Target, a P-II family nitrogen regulator from Eubacteriales (possibly one domain of it): MNKIYKVEIITRPELFDDLKEALNYLGVNGMTVSDVNGCGMQKGHTYYRGVKRDVNLIKKIKVTVVVSEIPYEEVLKTVEKCLKTGTVGDGKCFVTEVVDVLRIRTGERGVAALMGANEC

Starting binder, an 84-residue minibinder: DERVFYLDEGDLRVLVRIRDDRVRIYLQDDDFSFYTSARRRPRGRFIFFDRARRFLFLFDDNEVFVFFRRDGKLRIRRLRERRQ

P-II proteins are signalling proteins that help bacteria balance their nitrogen metabolism. The site here is mostly helical. It offers acidic residues (Glu14, Asp17, Asp18, Glu21, Glu74), basic ones (Lys77, Lys81, Lys84) and less polar patches around Ala22, Tyr25, Leu26 and Cys82. The binder meets it mainly with strands 5 to 8. At the start, the binder's Arg45 hydrogen-bonds to the target backbone at Lys81, Cys82 and Lys84, Arg69 pairs with Glu74, and Phe67 lies against Tyr25, Thr78 and Lys81.

Nothing here is measured: the structures are computed, and the effect of each swap is inferred from how well a structure prediction model scores the interface. Each step tests its swaps on the parent sequence, meaning the best design so far.

## Step 1: R69L and L74I

Arg69, on strand 7 of the binder, forms a salt bridge with the target's Glu74. Leu74, on strand 8, lies against Tyr25 and Glu74 and also bonds to Glu74 through its backbone. The swaps make both positions aliphatic.

The double variant is a poorer predicted binder, and the parent sequence stays. The model settles on no clear pose, so the new contacts can't be read. Leucine has no charge to offer Glu74, which probably contributes, but the two swaps aren't separated.

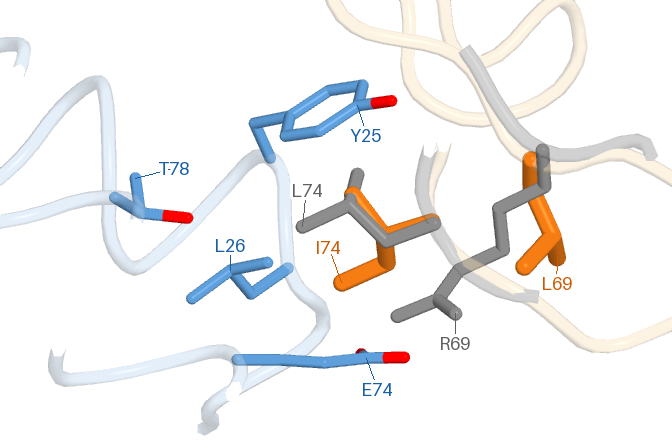
R69L and L74I near the target's Tyr25, Leu26, Glu74 and Thr78, laid onto the earlier pose, with old side chains gray, new ones orange and target residues blue. These views use one predicted model apiece and draw its polar contacts as dashes; the description keeps to bonds found in a majority of the models.

## Step 2: R45L and L58Y

On strand 5, Arg45 uses its side chain to reach the backbone of Lys81, Cys82 and Lys84. On strand 6, Leu58 rests on Lys81 and Cys82. One swap removes a charge; the other brings in a larger aromatic ring.

Predicted affinity decreases, so neither swap is kept. Again no reliable pose emerges. Leucine can't make the hydrogen bonds of Arg45, a likely cost, though Tyr58 may share the blame.

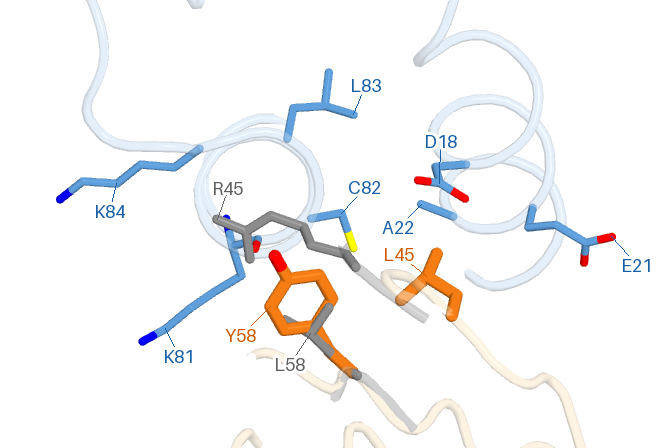
R45L and L58Y, laid onto the earlier pose, near the target's Asp18, Glu21, Ala22, Lys81, Cys82, Leu83 and Lys84.

## Step 3: V16I, I47V and F49I

Val16, on strand 2, has no steady contact with the target. On strand 5, Ile47 touches Asp18 and Cys82, and Phe49 touches Tyr25.

By the score, this triple variant is superior, and it becomes the parent sequence. Val47 keeps Asp18 but lets go of Cys82, while Ile49 holds Tyr25 and adds Glu21. Elsewhere, Leu56 now reaches Ala22 and Leu74 reaches Leu26. Slimmer side chains on strand 5 may let neighboring residues fit more closely, but which swap matters most is unknown.

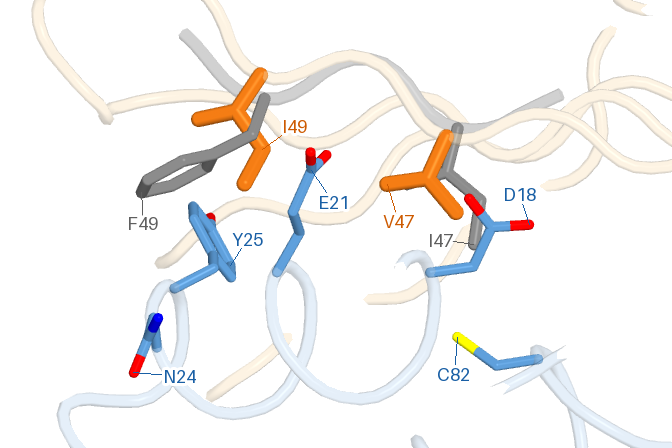
I47V and F49I near the target's Asp18, Glu21, Asn24, Tyr25 and Cys82.

## Step 4: L58V and L74M

Leu58 covers Lys81 and Cys82; Leu74 now sits against Leu26 and Glu74. Valine is shorter than leucine, and methionine is longer and more flexible.

The calculation disfavors the pair, and the parent sequence is unchanged. Val58 has only marginal contact with Lys81 and Cys82. Met74 touches Glu74 and Lys77 and bonds to Glu74 through its backbone, but loses Leu26. Arg53 gains contact with Asn24. The shorter Val58 probably fills its spot less well.

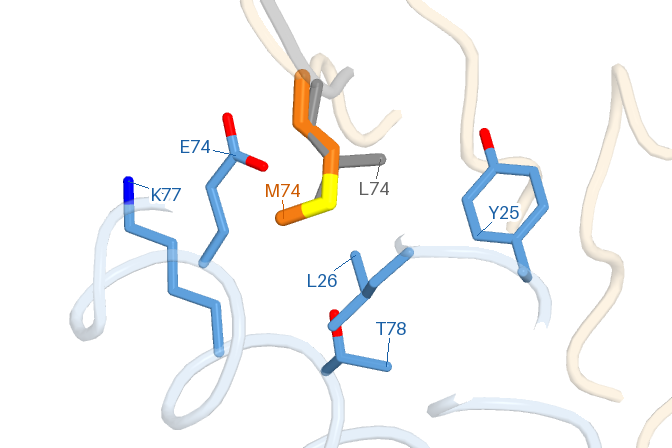
L74M near the target's Tyr25, Leu26, Glu74, Lys77 and Thr78.

## Step 5: V47F and R53N

Val47 lies against Asp18. Arg53, in a loop, hydrogen-bonds through its side chain to the backbone of Asn24. Here a bulky ring replaces the first, and a shorter, uncharged side chain the second.

Computed binding goes down sharply, and both swaps are dropped. With no dependable pose, contacts offer no direct explanation. Phenylalanine may be too large for position 47, and asparagine too short to replace Arg53; either or both could matter.

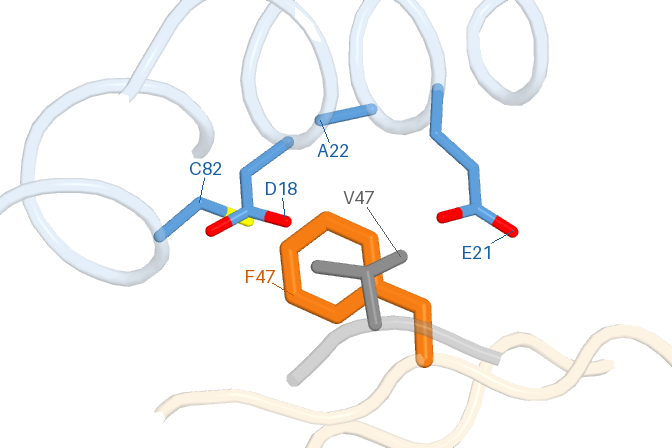
V47F near the target's Asp18, Glu21, Ala22 and Cys82.

## Step 6: R54A and I76S

Arg54, another loop residue, bonds to Tyr25 through its backbone. Ile76, on strand 8, packs against Lys81. Both replacements are small, and serine is polar.

This is a far poorer predicted binder, so the parent sequence carries on. The pose is too uncertain to show what replaces the old contacts. Serine offers much less nonpolar surface than isoleucine, a plausible part of the loss. Arg54's listed contact doesn't involve its side chain, so the effect of R54A is harder to explain.

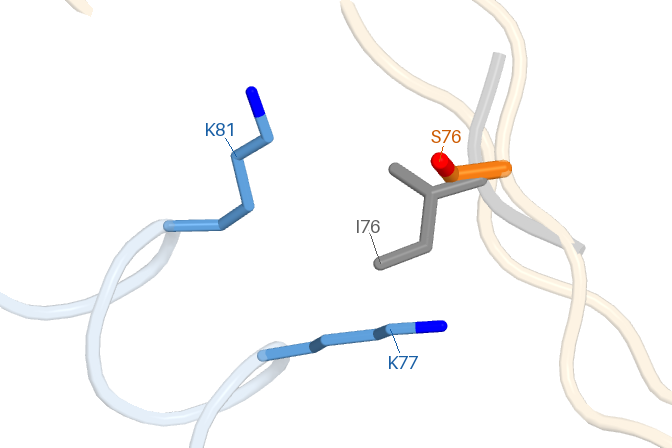
I76S, laid onto the earlier pose, near the target's Lys77 and Lys81.

## Step 7: L58F and L74F

Both leucines return to the test, Leu58 over Lys81 and Cys82 and Leu74 against Leu26 and Glu74. Each becomes phenylalanine.

The pair is inferior by a wide margin, and neither swap is retained. The model gives no trustworthy placement for either ring. Both sites may lack room for a flat, bulky aromatic, though the test can't say which one suffers more.

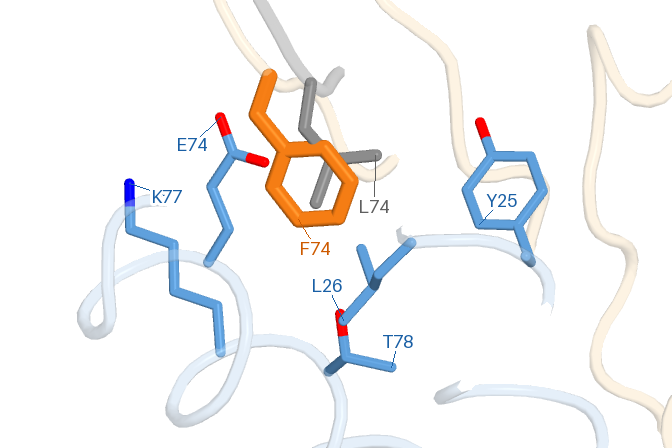
L74F near the target's Tyr25, Leu26, Glu74, Lys77 and Thr78.

## Step 8: R43S and V64A

Neither Arg43, in a loop, nor Val64, on strand 7, has a steady target contact. The swaps put a small polar residue at 43 and a smaller nonpolar one at 64.

Predicted affinity increases, and the double variant becomes the parent sequence. Neither new residue gains a steady contact, and Arg45 even loses its packing on Cys82. The contacts therefore don't explain the gain, and credit can't be divided.

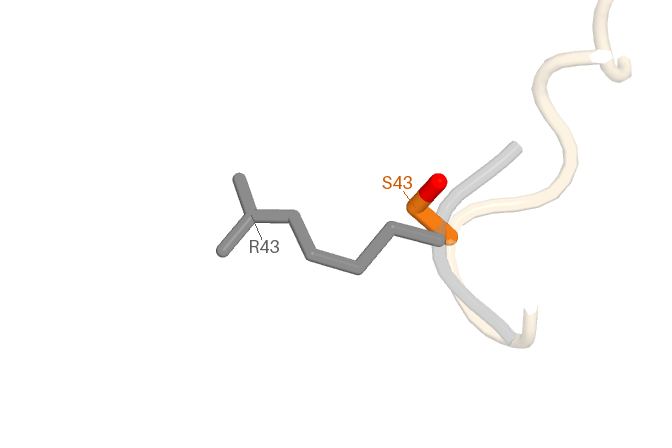
R43S, with no target residue close enough to be drawn.

## Step 9: R41H and F67V

Arg41, in a loop, forms a salt bridge with Asp18. Phe67, on strand 7, bonds to Tyr25 through its backbone while its ring covers Tyr25, Thr78 and Lys81.

The calculation strongly disfavors this combination, which is set aside. No firm pose is available. Histidine is often neutral and so a less dependable partner for Asp18, and valine has far less surface than phenylalanine. Either loss may contribute.

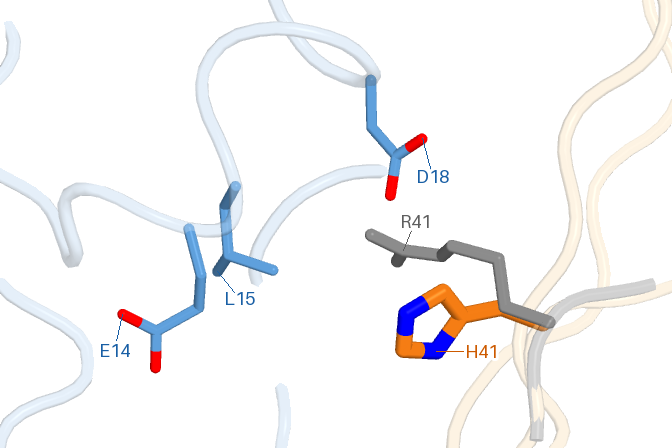
R41H, laid onto the earlier pose, near the target's Glu14, Leu15 and Asp18.

## Step 10: V47K and F67L

Val47 now touches both Asp18 and Glu21, and Phe67 keeps its central place over Tyr25, Thr78 and Lys81. Lysine brings a positive charge toward two acidic residues; leucine replaces a ring with a smaller aliphatic group.

Computed binding falls a long way, and the parent sequence remains. The pose isn't clear enough to show whether Lys47 meets either acid. Losing the aromatic surface at 67 is a likely cost, but the role of V47K stays open.

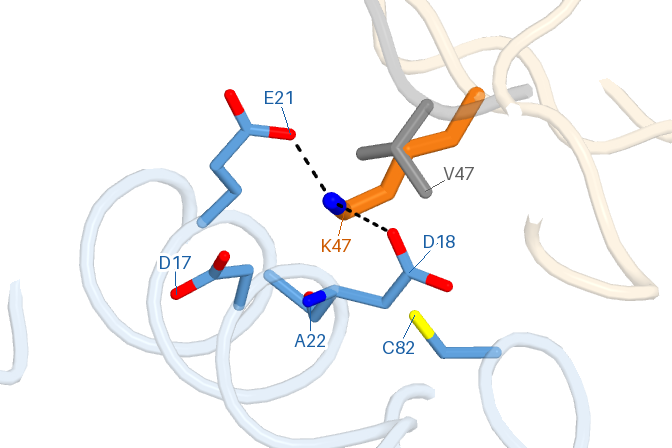
V47K near the target's Asp17, Asp18, Glu21, Ala22 and Cys82.

## Step 11: Y35D and L58I

Tyr35, on strand 4, makes no steady contact with the target. Leu58 still covers Lys81 and Cys82, and isoleucine is the same size but branches differently.

The result is a better predicted binder, and both swaps enter the parent sequence. Ile58 keeps the same two target contacts, and Asp35 makes none. Isoleucine evidently preserves the nonpolar cover here, but the contacts don't show where the improvement comes from.

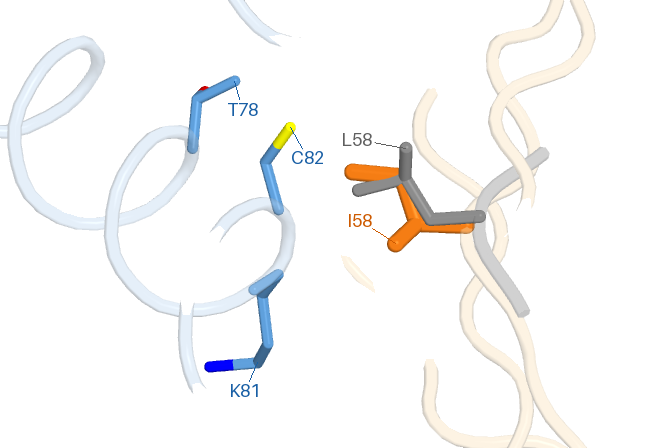
L58I near the target's Thr78, Lys81 and Cys82.

## Step 12: F67Y, R69Y and L74E

Three neighbors around Glu74 and Tyr25 change together. Phe67 gains a hydroxyl group, Arg69 gives up its salt bridge with Glu74 for a neutral ring, and Leu74, which touches Leu26 and Glu74, becomes acidic.

By the score this triple is far inferior, so it goes no further. No pose is defined well enough to interpret. Swapping a positive charge for a neutral ring, and adding a negative one, probably makes the surroundings of Glu74 less favorable.

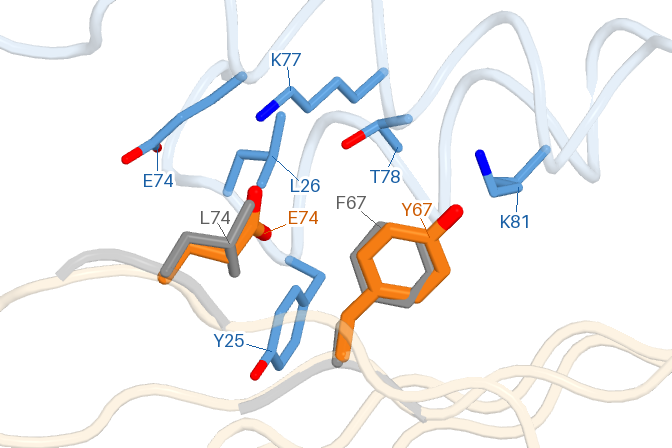
F67Y and L74E, laid onto the earlier pose, near the target's Tyr25, Leu26, Glu74, Lys77, Thr78 and Lys81.

## Step 13: R54V, R69Y and L74A

Arg54 bonds to Tyr25 through its backbone, Arg69 pairs with Glu74, and Leu74 lies on Leu26 and Glu74. The replacements are a branched aliphatic, an aromatic and a very small residue.

Predicted affinity decreases greatly, and the parent sequence is kept. The contacts can't be resolved. Loss of charge at 69 and of nonpolar surface at 74 are both plausible causes, with no way to weigh them here.

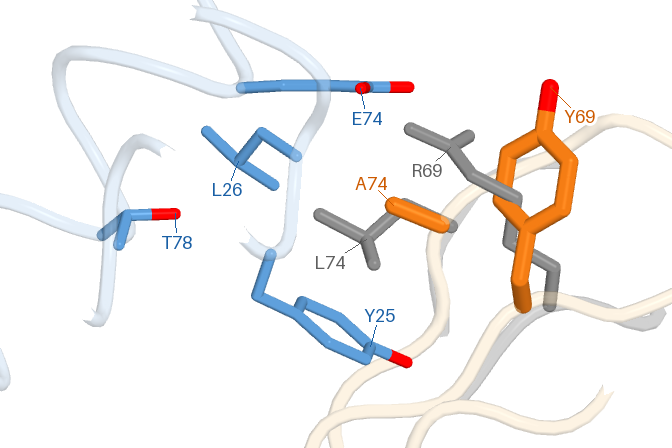
R69Y and L74A, laid onto the earlier pose, near the target's Tyr25, Leu26, Glu74 and Thr78.

## Step 14: F55L and L56W

Phe55, in a loop, only grazes Tyr25. Its neighbor Leu56, on strand 6, sits against Ala22 and Tyr25. One swap trims a ring, and the other introduces the largest natural side chain.

The pair is a much poorer predicted binder and isn't carried forward. Its pose is unclear. Tryptophan may be too bulky beside Ala22 and Tyr25, although F55L could also contribute.

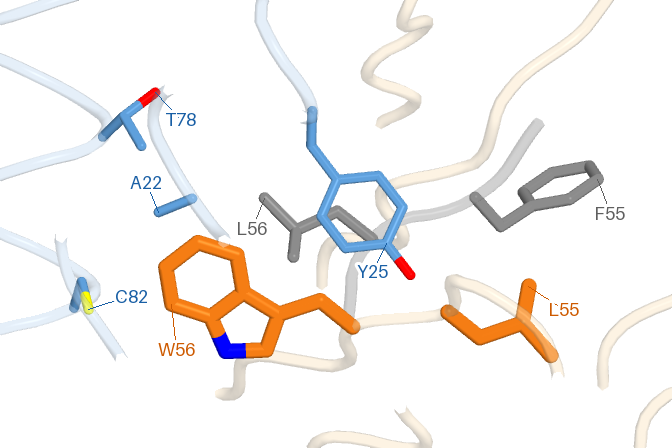
F55L and L56W near the target's Ala22, Tyr25, Thr78 and Cys82.

## Step 15: F55Y, F67W and L74R

Phe55 has its slight contact with Tyr25, Phe67 covers Tyr25, Thr78 and Lys81, and Leu74 meets Leu26 and Glu74. The first two stay aromatic, while the third becomes positively charged.

The calculation heavily disfavors the triple, and the parent sequence stands. This time contacts are visible. Tyr55 still grazes Tyr25, and Trp67 keeps all of Phe67's contacts and adds a hydrogen bond to Thr78. Arg74 touches Ile70 and Glu74 but not Leu26, and Arg69 loses its salt bridge with Glu74. Two like charges near one acid may interfere with each other.

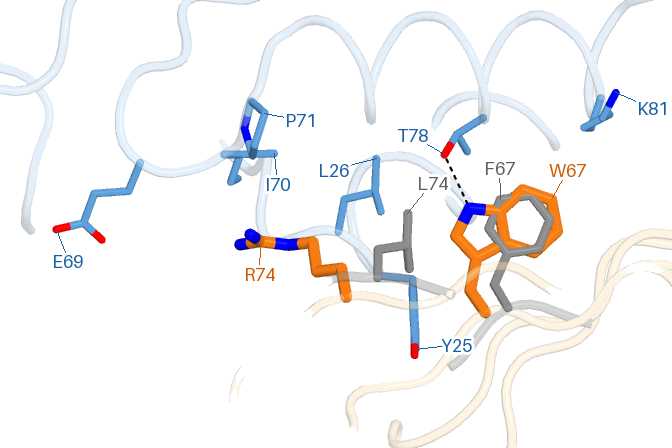
F67W and L74R near the target's Tyr25, Leu26, Glu69, Ile70, Pro71, Thr78 and Lys81.

## Step 16: R41F and F65V

Arg41 pairs with Asp18, and Phe65, on strand 7, rests on Lys81. The swaps exchange a charge for a ring and a ring for a small aliphatic.

Computed binding drops markedly, and both swaps are rejected. Phe41 and Val65 are left with only faint contact with Asp18 and Lys81. A new salt bridge from Glu63 to Lys81 doesn't make up for it. Phenylalanine can't pair with Asp18's charge, which likely accounts for part of the loss.

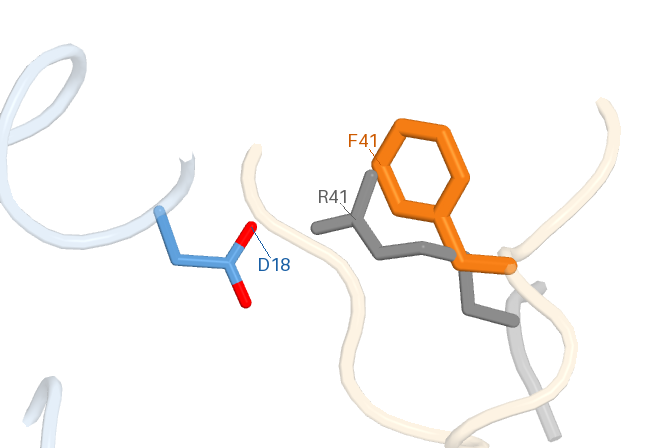
R41F near the target's Asp18.

## Step 17: F55L, F67M and R69H

Phe55 grazes Tyr25, Phe67 covers Tyr25, Thr78 and Lys81, and Arg69 holds Glu74 by a salt bridge. The new residues are leucine, methionine and histidine.

The triple scores far below the parent sequence, which is retained. Leu55 still grazes Tyr25. Met67 keeps its backbone bond to Tyr25 but no longer packs on it, and His69 packs on Tyr25 and hydrogen-bonds to Glu74. Pro42 gains Glu14, but Leu56 loses Ala22, Phe65 loses Lys81 and Leu74 loses Leu26. Methionine lacks the flat ring of phenylalanine, perhaps one reason the packing loosens.

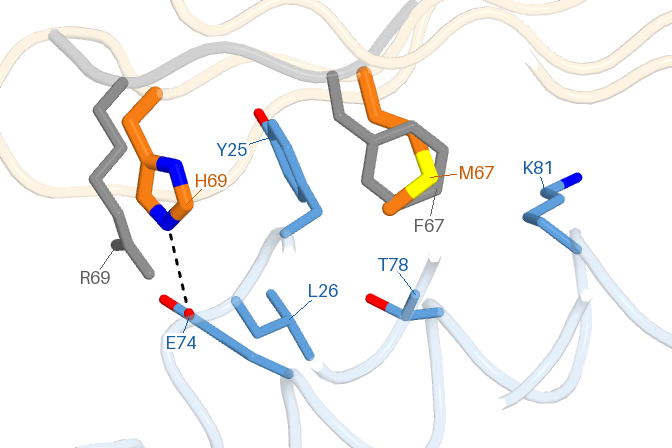
F67M and R69H near the target's Tyr25, Leu26, Glu74, Thr78 and Lys81.

## Step 18: F48T and F55Y

Phe48, on strand 5, has no steady target contact, and Phe55 has its slight one with Tyr25. Both swaps add a hydroxyl group, and threonine is also much smaller.

This pair is favored by the calculation and becomes the parent sequence. Thr48 still makes no steady contact, and Tyr55 touches Tyr25 as lightly as before. Arg41 gains a side-chain hydrogen bond to the backbone of Asp17. That may help, but nothing shows how either swap would cause it.

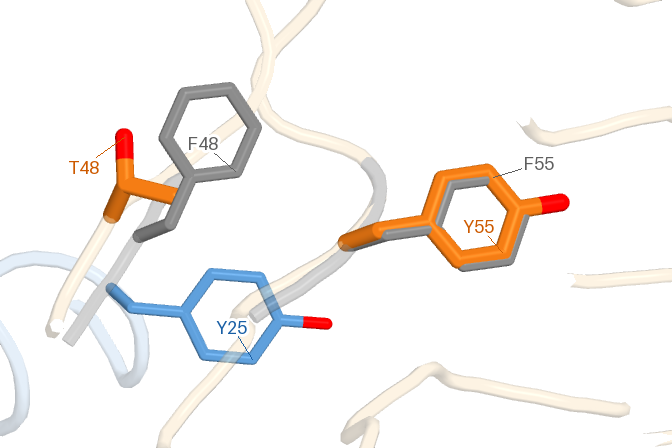
F48T and F55Y near the target's Tyr25.

## Step 19: R13T, Q28K and F65Y

Arg13, on strand 2, and Gln28, on strand 3, have no steady target contact. Phe65 lies on Lys81, and tyrosine keeps the ring while adding a hydroxyl.

The score is essentially level, so the parent sequence stays as it was. Thr13 and Lys28 remain without steady contacts, and Tyr65 still packs on Lys81. Arg41 loses its bond to the Asp17 backbone. Retaining an aromatic ring at 65 probably explains why that contact survives.

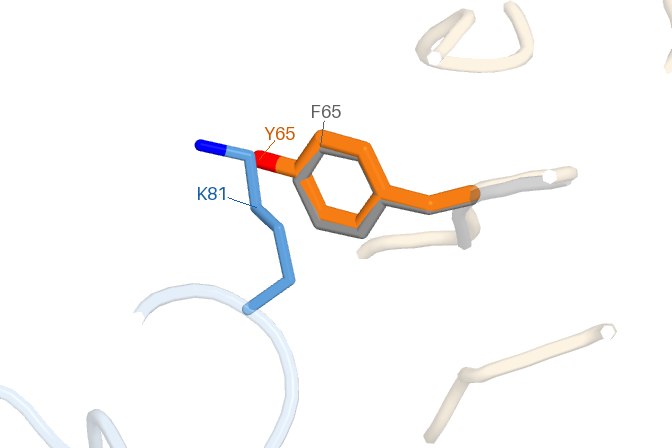
F65Y near the target's Lys81.

## The best design

The best design is the parent sequence left by step 18: DERVFYLDEGDLRVLIRIRDDRVRIYLQDDDFSFDTSARRRPSGRFVTIDRARRYLFIFDDNEAFVFFRRDGKLRIRRLRERRQ

It is a far better predicted binder than the starting design, and its modelled interface is confident. It carries V16I, Y35D, R43S, I47V, F48T, F49I, F55Y, L58I and V64A. In its final pose, Ser43 hydrogen-bonds to Asp18.

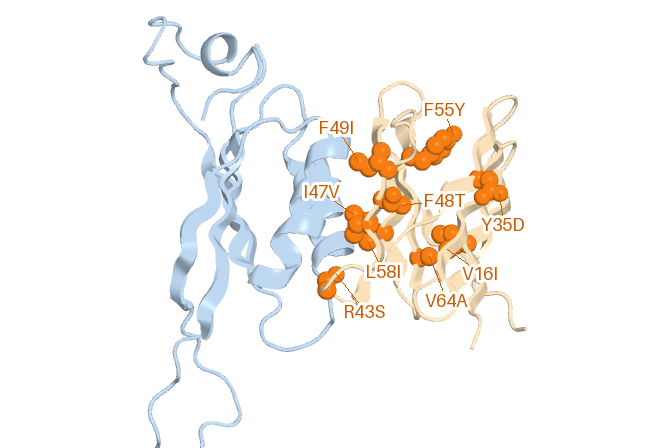
The whole final complex, with the target pale blue, the binder pale orange and the side chains that differ from the start shown as orange spheres.

## What this target wants from a binder

The predictions favor arginines at the polar edges: Arg41 for Asp17 and Asp18, Arg45 for the backbone around Lys81 and Lys84, Arg53 for Asn24, and Arg69 for Glu74. Every replacement tried at these positions scores worse, though always alongside another swap. Arg54 also looks worth keeping, but its listed contact is through the backbone, so the role of its side chain is unclear.

Between them, the site favors nonpolar side chains of the right size. Phe67 is the central one: valine, leucine, tyrosine, tryptophan and methionine all appear in losing combinations. An aromatic suits position 65, where tyrosine is about as good as phenylalanine. Leucine is the safest choice at 74, since isoleucine, methionine, phenylalanine, alanine, glutamate and arginine all come with losses. Leu56 and Ile76 also fit their places, on thinner evidence. Valine at 47 and isoleucine at 49 and 58 belong to winning combinations.

The predictions advise against large aromatics at 47, 56, 58 and 74, and against charge at 47 and 74, even where an opposite charge lies nearby. They also suggest looking beyond direct contacts, because swaps at positions that barely meet the target appear in every improvement. Since the swaps were always tested together, these are leads to test one at a time, not settled rules.